Researcher: What surface does the binder cover?

Modeller: A patch of loops, helices and strands on an AMP-binding protein from Gammaproteobacteria. The binder is an antibody Fv. Its structures and binding effects, however believable, are computed rather than measured.

Researcher: The target sequence is: TPDNIALVFEGEELTYRELNERANQLAHAIRQNYQQQCNQPMPADTLVALYLERSLEMVISILAILKAGGAYVPISPEYPPERTVFILNDTKAPLLVTQRQHLTVLEELLSDELRAPLLMVADGEQVTEGLPIENLESVSGSGDLAYVIYTSGTTGQPKGV

The starting design is: VH: QVQLQQSGAELVKPGASVKLSCKASGYTFTDYDNQWVKQRPGQGLEWIGEIIVSNGKTNYNQKFKGKATLTVDTSSSTAYMQLSSLTSEDSAVYYCANVKRVEIYWGQGTTLTVSS VL: DVVMTQTPLSLPVSLGDQASISCRSSQSLVDNYGRTSLHWYLQKPGQSPKLLIYKVSKRYSGVPDRFSGSGSGTDFTLKISRVEAEDLGVYFCSQSRQITITFGGGTKLEIK

Modelled complex:
């Protein structure tokens, strides 16, 4: 049921309803940011990078990206800077969802880029304030991509899967 | 040695198609974003589009959708651009570039002449 | 698409002169974290374009310090403090703020 606990992290709990509502709000923000910056609706399978600590926000953000019709690219803040830059360059994700605590590091990492992803924060009340909590219209198509993960290779260069 | 070598000049008739190539050497091709630019005299530079070598994803300037098709062959480190339904307006020098962050390797350009 | 307008189209100079080239965009090139995706390229006669300055004012590796870029929002300027023969060619501004990259019409720097 929507009022059952769906997610527990370090003593914090979310019901299925709360998880769905927060994911819907962030999904709307993702689509809105894409539209404002690119002058077109977000295409299906648009890559959205995640630069987040493991958290409730991480789960909410993953669901939000999927609800928005995109595919997520997870990047741990614990990765060496070289690996983060490699993944972002290899994917060319147009959006990156992060937390306020990481903005300064990301701005430095992306300072020498001709085209950097648009940054969004997942942990500010202003980010989702006033956005709808209702489910989004589906934009899914056949063969939709859900995620791209990178594994370490023996050569020291990350590889996409 | 590091380079990006484009195929030779082409003289083609209107209505035909042509496939231009852009071969990388001396660096890891899959690290780069392959981009194409058109230059007509007096028209400046027009960005045609890009293909992300590692995953094959493309982005096109709307003006060139249906005209240009970008592909890559990672085994030969070569990018391709096919131009279809050629007209005299397609006569230009076409450049490819491999871009990684701010590092850009440009090809030398390929001159395409469309003439009856 | 973002329209990039350059002035002048032709800029005749004597060697040693200062040169100044203007570029205006039809909309702001600033992103949501304050970075501005405005770049300058030089195309010398018979050559492909080469990156000169990126992100408004950052000189690419090997670019002499007589080149400087400035501006904000929609109005940008490239300055050459003392023109040398190797600086002759066509200068293009470019934006990468949107997915579709666009260029200015070019400014030909040439000898009087």
């Amino acid at each position: 049921t929507p009022d059952n606990i769906a997610l527990v992290f370090e003593g914090e709990e979310l019901t299925y309803r709360e998880l769905n509502e927060r994911a819907n709000q962030l999904a709307h923000a993702i689509r809105q940011n894409y539209q404002q910056q690119c002058n077109q609706p977000m295409p299906a399978d648009t890559l959205v990078a995640l630069y987040l600590e493991r958290s409730l926000e991480m789960v909410i953000s993953i669901l939000a990206i999927l609800k928005a019709g995109g595919a997520y690219v997870p990047i741990s803040p614990e990765y060496p800077p070289e690996r983060t830059v490699f993944i972002l360059n290899d994917t060319k994700a147009p959006l990156l969802v992060t937390q306020r605590q990481h903005l300064t590091v990301l701005e430095e990492l992306l300072s020498d880029e001709l085209r950097a992803p648009l940054l969004m924060v997942a942990d500010g009340e202003q980010v989702t304030e006033g956005l709808p909590i209702e489910n989004l219209e589906s934009v899914s198509g056949s063969g939709d991509l859900a995620y791209v993960i990178y594994t370490s290779g023996t050569t020291g260069q990350p590889k996409g899967v | 040695q590091v380079q990006l070598q484009q195929s030779g000049a082409e003289l083609v008739k209107p209505g035909a198609s042509v496939k231009l190539s852009c071969k990388a050497s001396g660096y890891t091709f899959t690290d780069y974003d392959n981009q194409w630019v058109k230059q007509r005299p007096g028209q400046g530079l027009e960005w045609i589009g890009e293909i992300i070598v590692s995953n094959g994803k493309t982005n096109y300037n709307q003006k060139f959708k249906g005209k240009a098709t970008l592909t890559v062959d990672t085994s030969s480190s070569t990018a391709y651009m096919q131009l279809s339904s050629l007209t005299s307006e397609d006569s230009a020098v076409y450049y490819c570039a491999n871009v990684k962050r701010v590092e850009i390797y440009w090809g030398q350009g390929t001159t395409l002449t469309v003439s009856s | 698409d973002v329209v990039m307008t350059q002035t002048p189209l032709s800029l005749p100079v004597s060697l040693g002169d200062q040169a100044s080239i203007s570029c205006r965009s039809s909309q702001s090139l600033v992103d949501n974290y304050g970075r501005t995706s405005l770049h300058w390229y030089l195309q010398k006669p018979g050559q492909s374009p080469k990156l000169l300055i990126y992100k408004v004012s950052k000189r690419y590796s090997g670019v002499p310090d007589r080149f400087s870029g400035s501006g904000s929002g929609t109005d940008f300027t490239l300055k050459i403090s003392r023109v040398e023969a190797e600086d002759l060619g066509v200068y293009f501004c470019s934006q990468s703020r949107q997915i579709t990259i666009t260029f200015g019409g070019g400014t030909k720097l040439e000898i009087k």

Modeller: H: and L: mark the binder's heavy and light chains, and unprefixed residues are the target's. Numbering runs sequentially along each chain. Each step mutates the incumbent, the best design so far, and mutations carry forward only when they improve on it.

Researcher: The first step makes I to Y at position H:52, N to Q at L:32 and I to E at L:99. H:I52 lies against K92, L:N32 hydrogen-bonds to the L119 backbone, and L:I99 touches C38 while its backbone bonds to R115. What happens?

Modeller: The variant is inferior by the score. Tyrosine and glutamate keep their predecessors' contacts, but L:Q32 only grazes L119, and H:S54 loses its bond to the D90 backbone. The missing hydrogen bonds may be the cost.

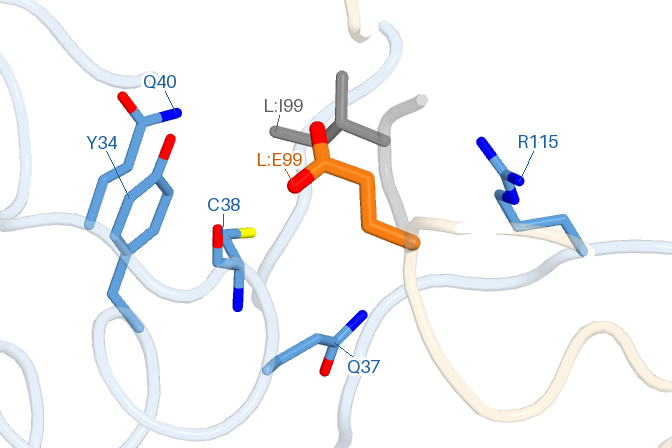
I to E at position L:99 near C38 and R115, with the old side chain gray, the new one orange and target residues blue. In every panel, a dashed line is a polar contact in that particular model; some don't hold up in repeat predictions, and the text doesn't count them.

Researcher: What about D to S at position H:31, D to E at H:33 and Y to F at L:33? H:D31 brushes F86, H:D33 rests against K92, and L:Y33 against E107 and L119.

Modeller: The calculation disfavors them. H:S31 has no lasting contact, yet H:E33 gains a salt bridge with K92, and L:F33 meets L103, L119, M120 and V121. These contacts do not explain the decline.

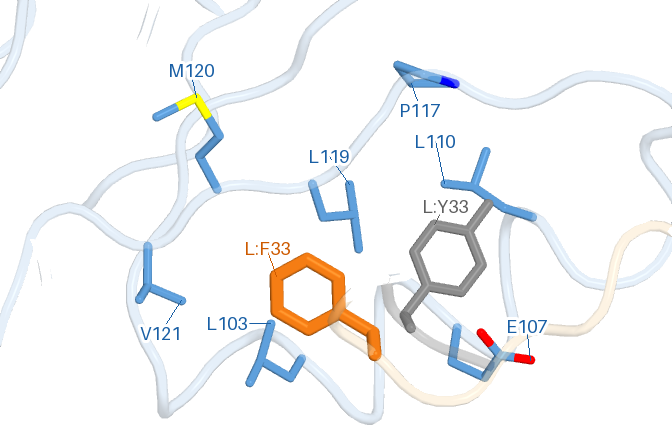
Y to F at position L:33, with L103, L119, M120 and V121.

Researcher: Next come I to L at position H:104, Y to V at L:33 and Y to P at L:54. H:I104 touches L114, L:Y33 covers E107 and L119, and L:Y54 hydrogen-bonds to D112.

Modeller: The modelled interface deteriorates sharply. H:L104 leaves the target and L:P54 loses D112, although L:V33 keeps both partners and adds L103. Proline cannot replace tyrosine's hydrogen bond and may distort the framework, but its share of the damage is not isolated.

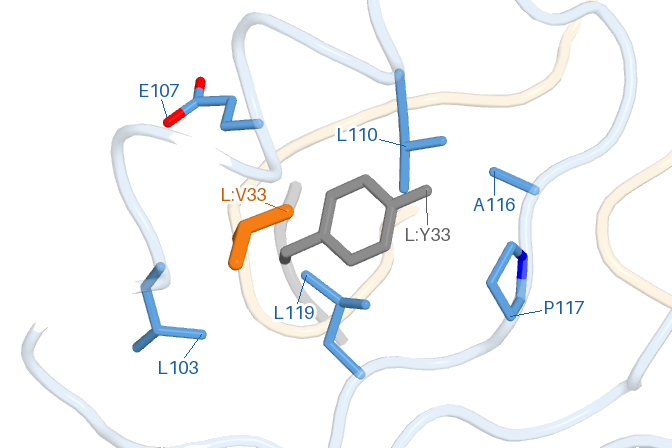
Y to V at position L:33, with L103, E107 and L119.

Researcher: And T to R at position H:30, D to E at H:33 and I to Q at H:104? H:T30 has no stable partner, while the others touch K92 and L114 respectively.

Modeller: This is predicted to weaken binding. H:R30 and H:E33 form salt bridges with D90 and K92, but H:Q104 hardly reaches L114, and L:H39 loses its bond to that backbone. Charge pairs, which compete with water, may not repay disturbing the leucine's surroundings.

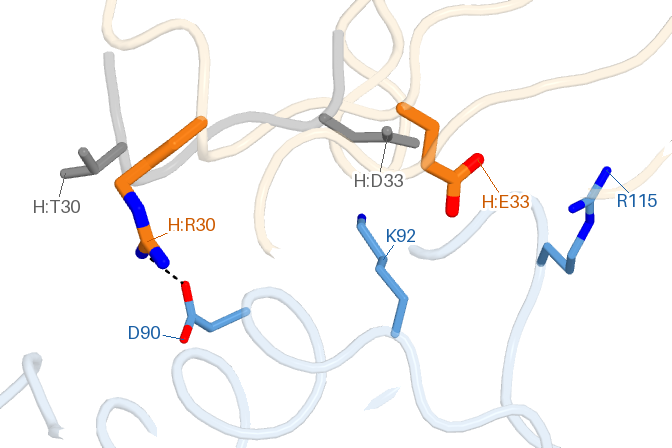
D to E at position H:33 and T to R at H:30, with D90 and K92.

Researcher: Take E to D at position H:50, Q to L at L:27 and H to V at L:39. H:E50 pairs with R115, L:Q27 sits clear of the target, and L:H39 touches L114 and bonds to its backbone.

Modeller: The set is predicted to be deleterious. H:D50 retains the salt bridge and L:L27 stays clear, but L:V39 nearly loses L114, and L:K58 releases the S111 backbone. Valine is probably too short to replace histidine here.

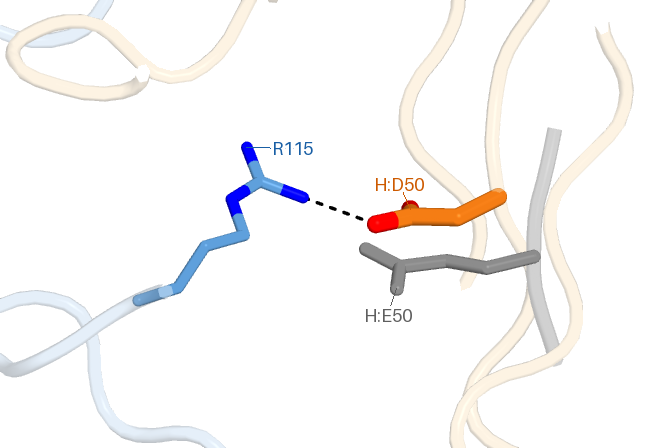
E to D at position H:50, with R115.

Researcher: How do D to E at position L:31 and N to I at L:32 fare? L:D31 skims L118, and L:N32 bonds to the L119 backbone.

Modeller: They are predicted to be about neutral, so the incumbent stays. The longer L:E31 settles against L118, while L:I32 has no polar group to keep the hydrogen bond. Gain and loss plausibly cancel.

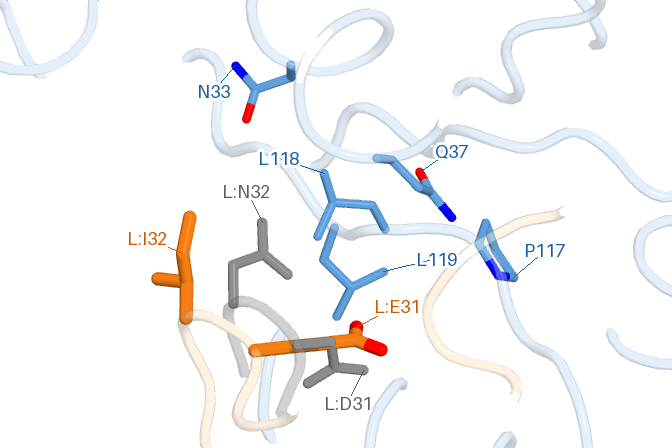
N to I at position L:32 and D to E at L:31, with L118 and L119.

Researcher: What of R to N at position L:35, where arginine makes no consistent contact?

Modeller: It is predicted to strengthen binding and enters the incumbent. L:N35 bonds to the E107 backbone and nestles against S111. Elsewhere, L:Y33 gains L110 and A116, though some other contacts lapse. A short, neutral amide seems to fit this helix end better than a long, charged side chain.

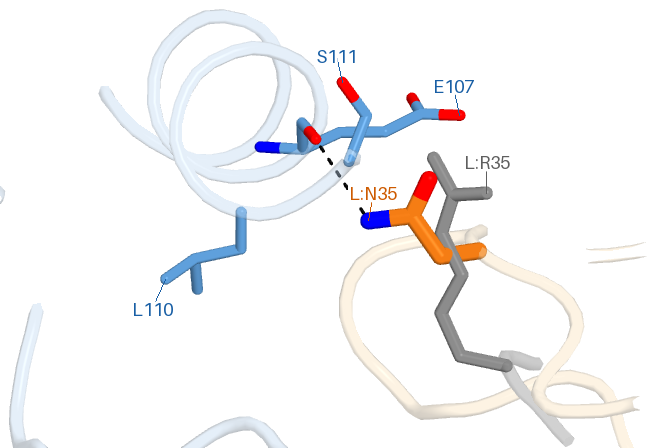
R to N at position L:35, with E107, L110 and S111.

Researcher: Then N to Q at position H:55 and I to V at L:99? H:N55 just reaches T91, and L:I99 contacts C38 and R115.

Modeller: The pair is superior by the score, and both carry forward. H:Q55 hydrogen-bonds to the T91 backbone, while L:V99 gives up C38 but keeps its backbone bond to R115. Glutamine's extra reach may help, though neither mutation is tested alone.

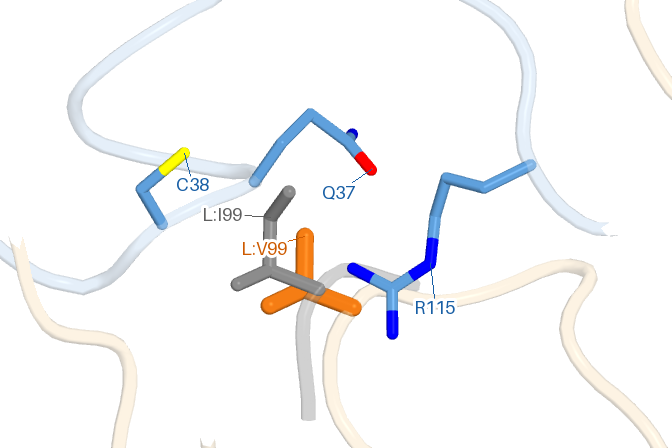
I to V at position L:99, with Q37, C38 and R115.

Researcher: Now I to L at position H:52, Q to N at H:55 and K to N at H:57. H:I52 leans on K92, H:Q55 bonds to T91, and H:K57 has no regular partner.

Modeller: The score is essentially unchanged, and the incumbent remains. H:L52 still meets K92, and neither asparagine engages the target. That suggests the T91 bond is not decisive by itself.

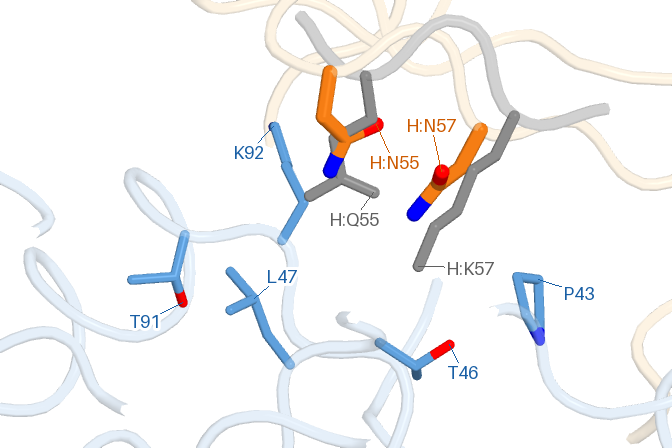
Q to N at position H:55 and K to N at H:57, with P43, T91 and K92.

Researcher: What follows from N to R at position L:35 and Y to F at L:54? L:N35 holds E107 and S111, and L:Y54 bonds to D112.

Modeller: Predicted binding weakens. L:R35 shifts to L119 and the P117 backbone, while L:F54 stays against D112 without a hydroxyl to bond with. Either loss could matter, and the result fits the earlier preference for asparagine.

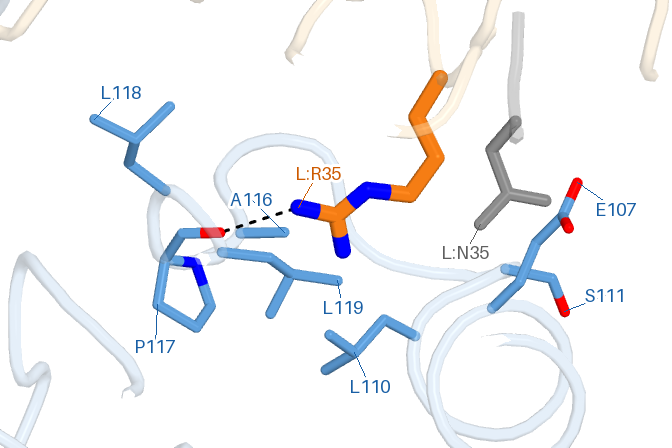
N to R at position L:35, with E107, S111, P117 and L119.

Researcher: Consider K to L at position H:57, V to N at H:102 and S to T at L:96. H:K57 is unengaged, H:V102 lies along D112, E113 and L114, and L:S96 bonds to the L114 backbone.

Modeller: The modelled interface improves, and all three join the incumbent. H:L57 fits against P43 and P94, L:T96 preserves the bond, and H:Q55 adds one to the K92 backbone. H:N102 makes only glancing contact, and H:I104 loses L114. Covering the nonpolar proline rings may outweigh those losses, but the credit belongs to the set.

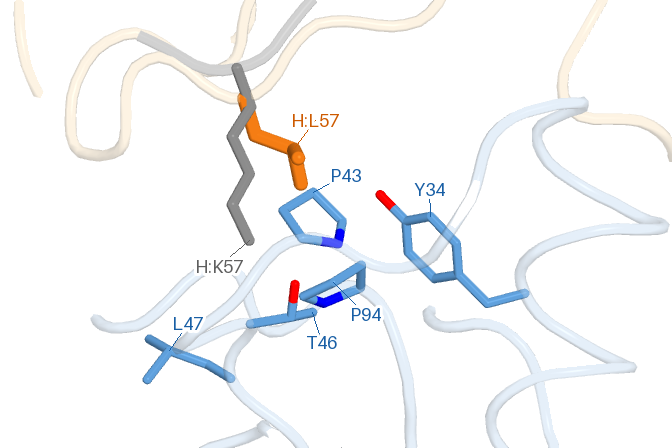
K to L at position H:57, with P43 and P94.

Researcher: And D to G at position H:31, R to K at H:101 and N to H at H:102? The H:D31 backbone bonds to K92. H:R101 touches N89, forms a salt bridge with E113 and pairs backbones with L114. H:N102 grazes D112 and L114.

Modeller: The calculation has no real preference, so none is kept. H:G31 loses its bond, and H:K101 loses the salt bridge while lying against D112 and E113. H:H102 contacts L114 and bonds to the D112 backbone, which may compensate.

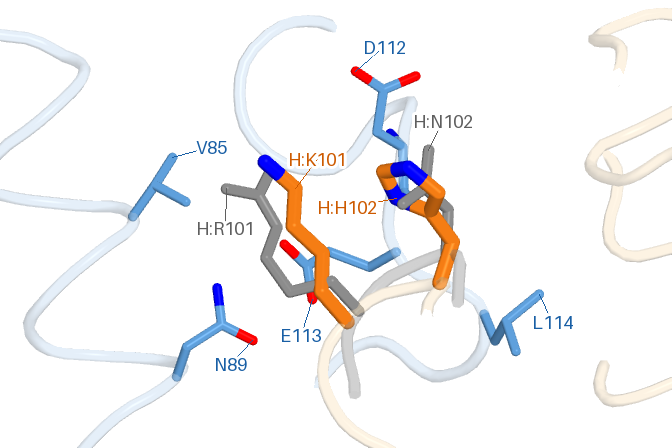
R to K at position H:101 and N to H at H:102, with D112, E113 and L114.

Researcher: Next are Y to W at position L:33 and K to Y at L:55. L:Y33 sits among L106, L110, A116, P117 and L119, bonding to the P117 backbone. L:K55 contacts S111 and the E113 backbone.

Modeller: This step is strongly disfavored by the calculation. Both replacements keep their hydrogen bonds, and L:W33 reaches L96, but it no longer fits snugly against A116 and P117. L:N35 also loses E107 and S111, perhaps displaced by the bulkier rings.

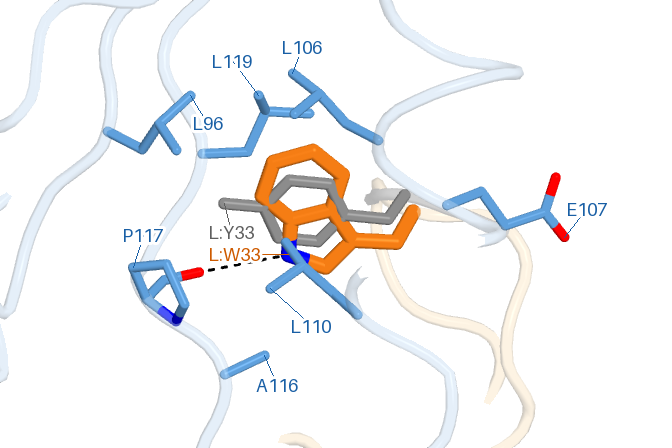
Y to W at position L:33, with L96, L106, L110 and L119.

Researcher: What about Q to T at position H:55, R to G at H:101 and N to R at L:35? H:Q55 contacts L47, T91 and K92, H:R101 holds N89, E113 and L114, and L:N35 holds E107 and S111.

Modeller: The variant is far inferior by the score. H:T55 disengages, H:G101 keeps only the backbone bond to L114, and L:R35 merely brushes its site. H:L57 also leaves the prolines. Loosening several separate regions at once probably explains the size of the drop.

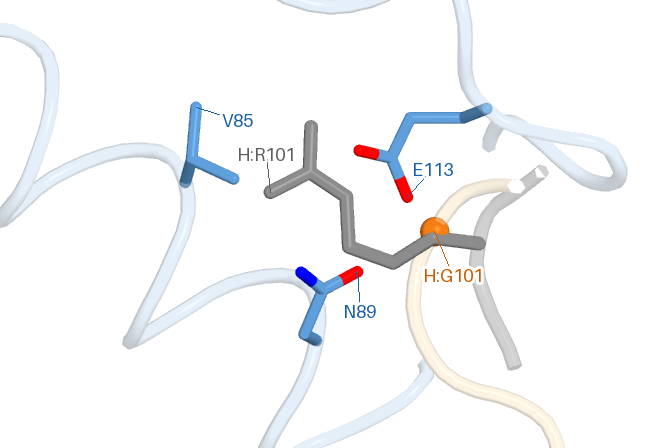
R to G at position H:101, with V85, N89 and E113.

Researcher: How about Q to N at position H:55, L to K at H:57 and N to I at H:102? H:Q55 meets L47, T91 and K92, H:L57 covers P43 and P94, and H:N102 skims D112 and L114.

Modeller: The predicted effect is deleterious. H:N55 loses contact, and H:K57 trades the prolines for a hydrogen bond to Y34. H:I102 lies closely along D112, E113 and L114, but that apparently cannot replace what glutamine and leucine supply together.

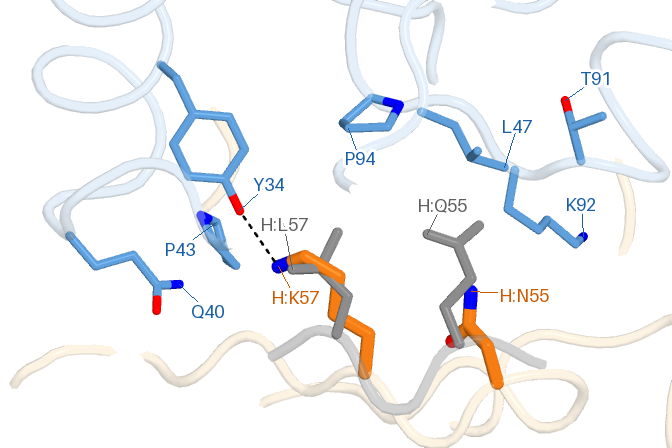
L to K at position H:57 and Q to N at H:55, with Y34, P43, T91 and P94.

Researcher: Which design is best overall?

Modeller: The one carrying H:Q55, H:L57, H:N102, L:N35, L:T96 and L:V99. It is far superior to the start by the score, and its interface is predicted with confidence.

Its sequence is: VH: QVQLQQSGAELVKPGASVKLSCKASGYTFTDYDNQWVKQRPGQGLEWIGEIIVSQGLTNYNQKFKGKATLTVDTSSSTAYMQLSSLTSEDSAVYYCANVKRNEIYWGQGTTLTVSS VL: DVVMTQTPLSLPVSLGDQASISCRSSQSLVDNYGNTSLHWYLQKPGQSPKLLIYKVSKRYSGVPDRFSGSGSGTDFTLKISRVEAEDLGVYFCSQTRQVTITFGGGTKLEIK

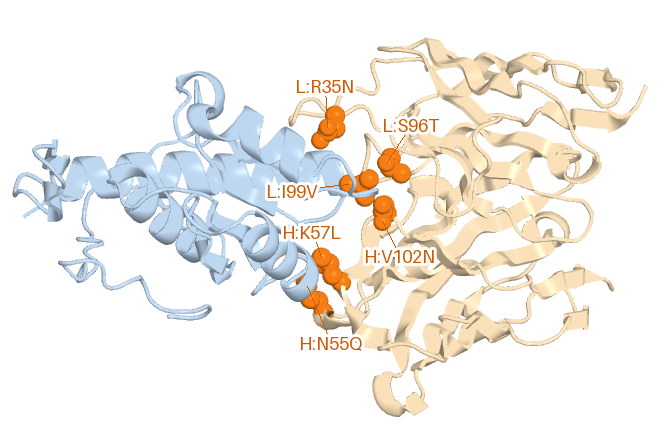
The final complex, with the target pale blue, the binder pale orange and side chains differing from the start as orange spheres.

Researcher: So what does this target want from a binder?

Modeller: The predictions favor hydrogen bonds to its exposed backbone, alongside well-fitted nonpolar contacts. The clearest case is the short amide of L:N35 beside E107 and S111, the only mutation tested alone. With less certainty, they favor leucine at H:57 over P43 and P94, accompanied by glutamine at H:55 reaching T91 and K92.

They also favor keeping L:Y33 among the target's leucines and surrounding the loop from D112 to R115. That means L:Y54 bonding to D112, a long basic side chain at H:101 beside E113, L:H39 and a small hydroxyl residue at L:96 against L114, and an acid at H:50 facing R115. Position H:102 appears more tolerant.

The calculation disfavors combinations that resize L:Y33, remove the L:Y54 hydroxyl, shorten L:H39, strip the side chain from H:101 or return arginine to L:35. Added salt bridges do not rescue predicted binding when those contacts suffer.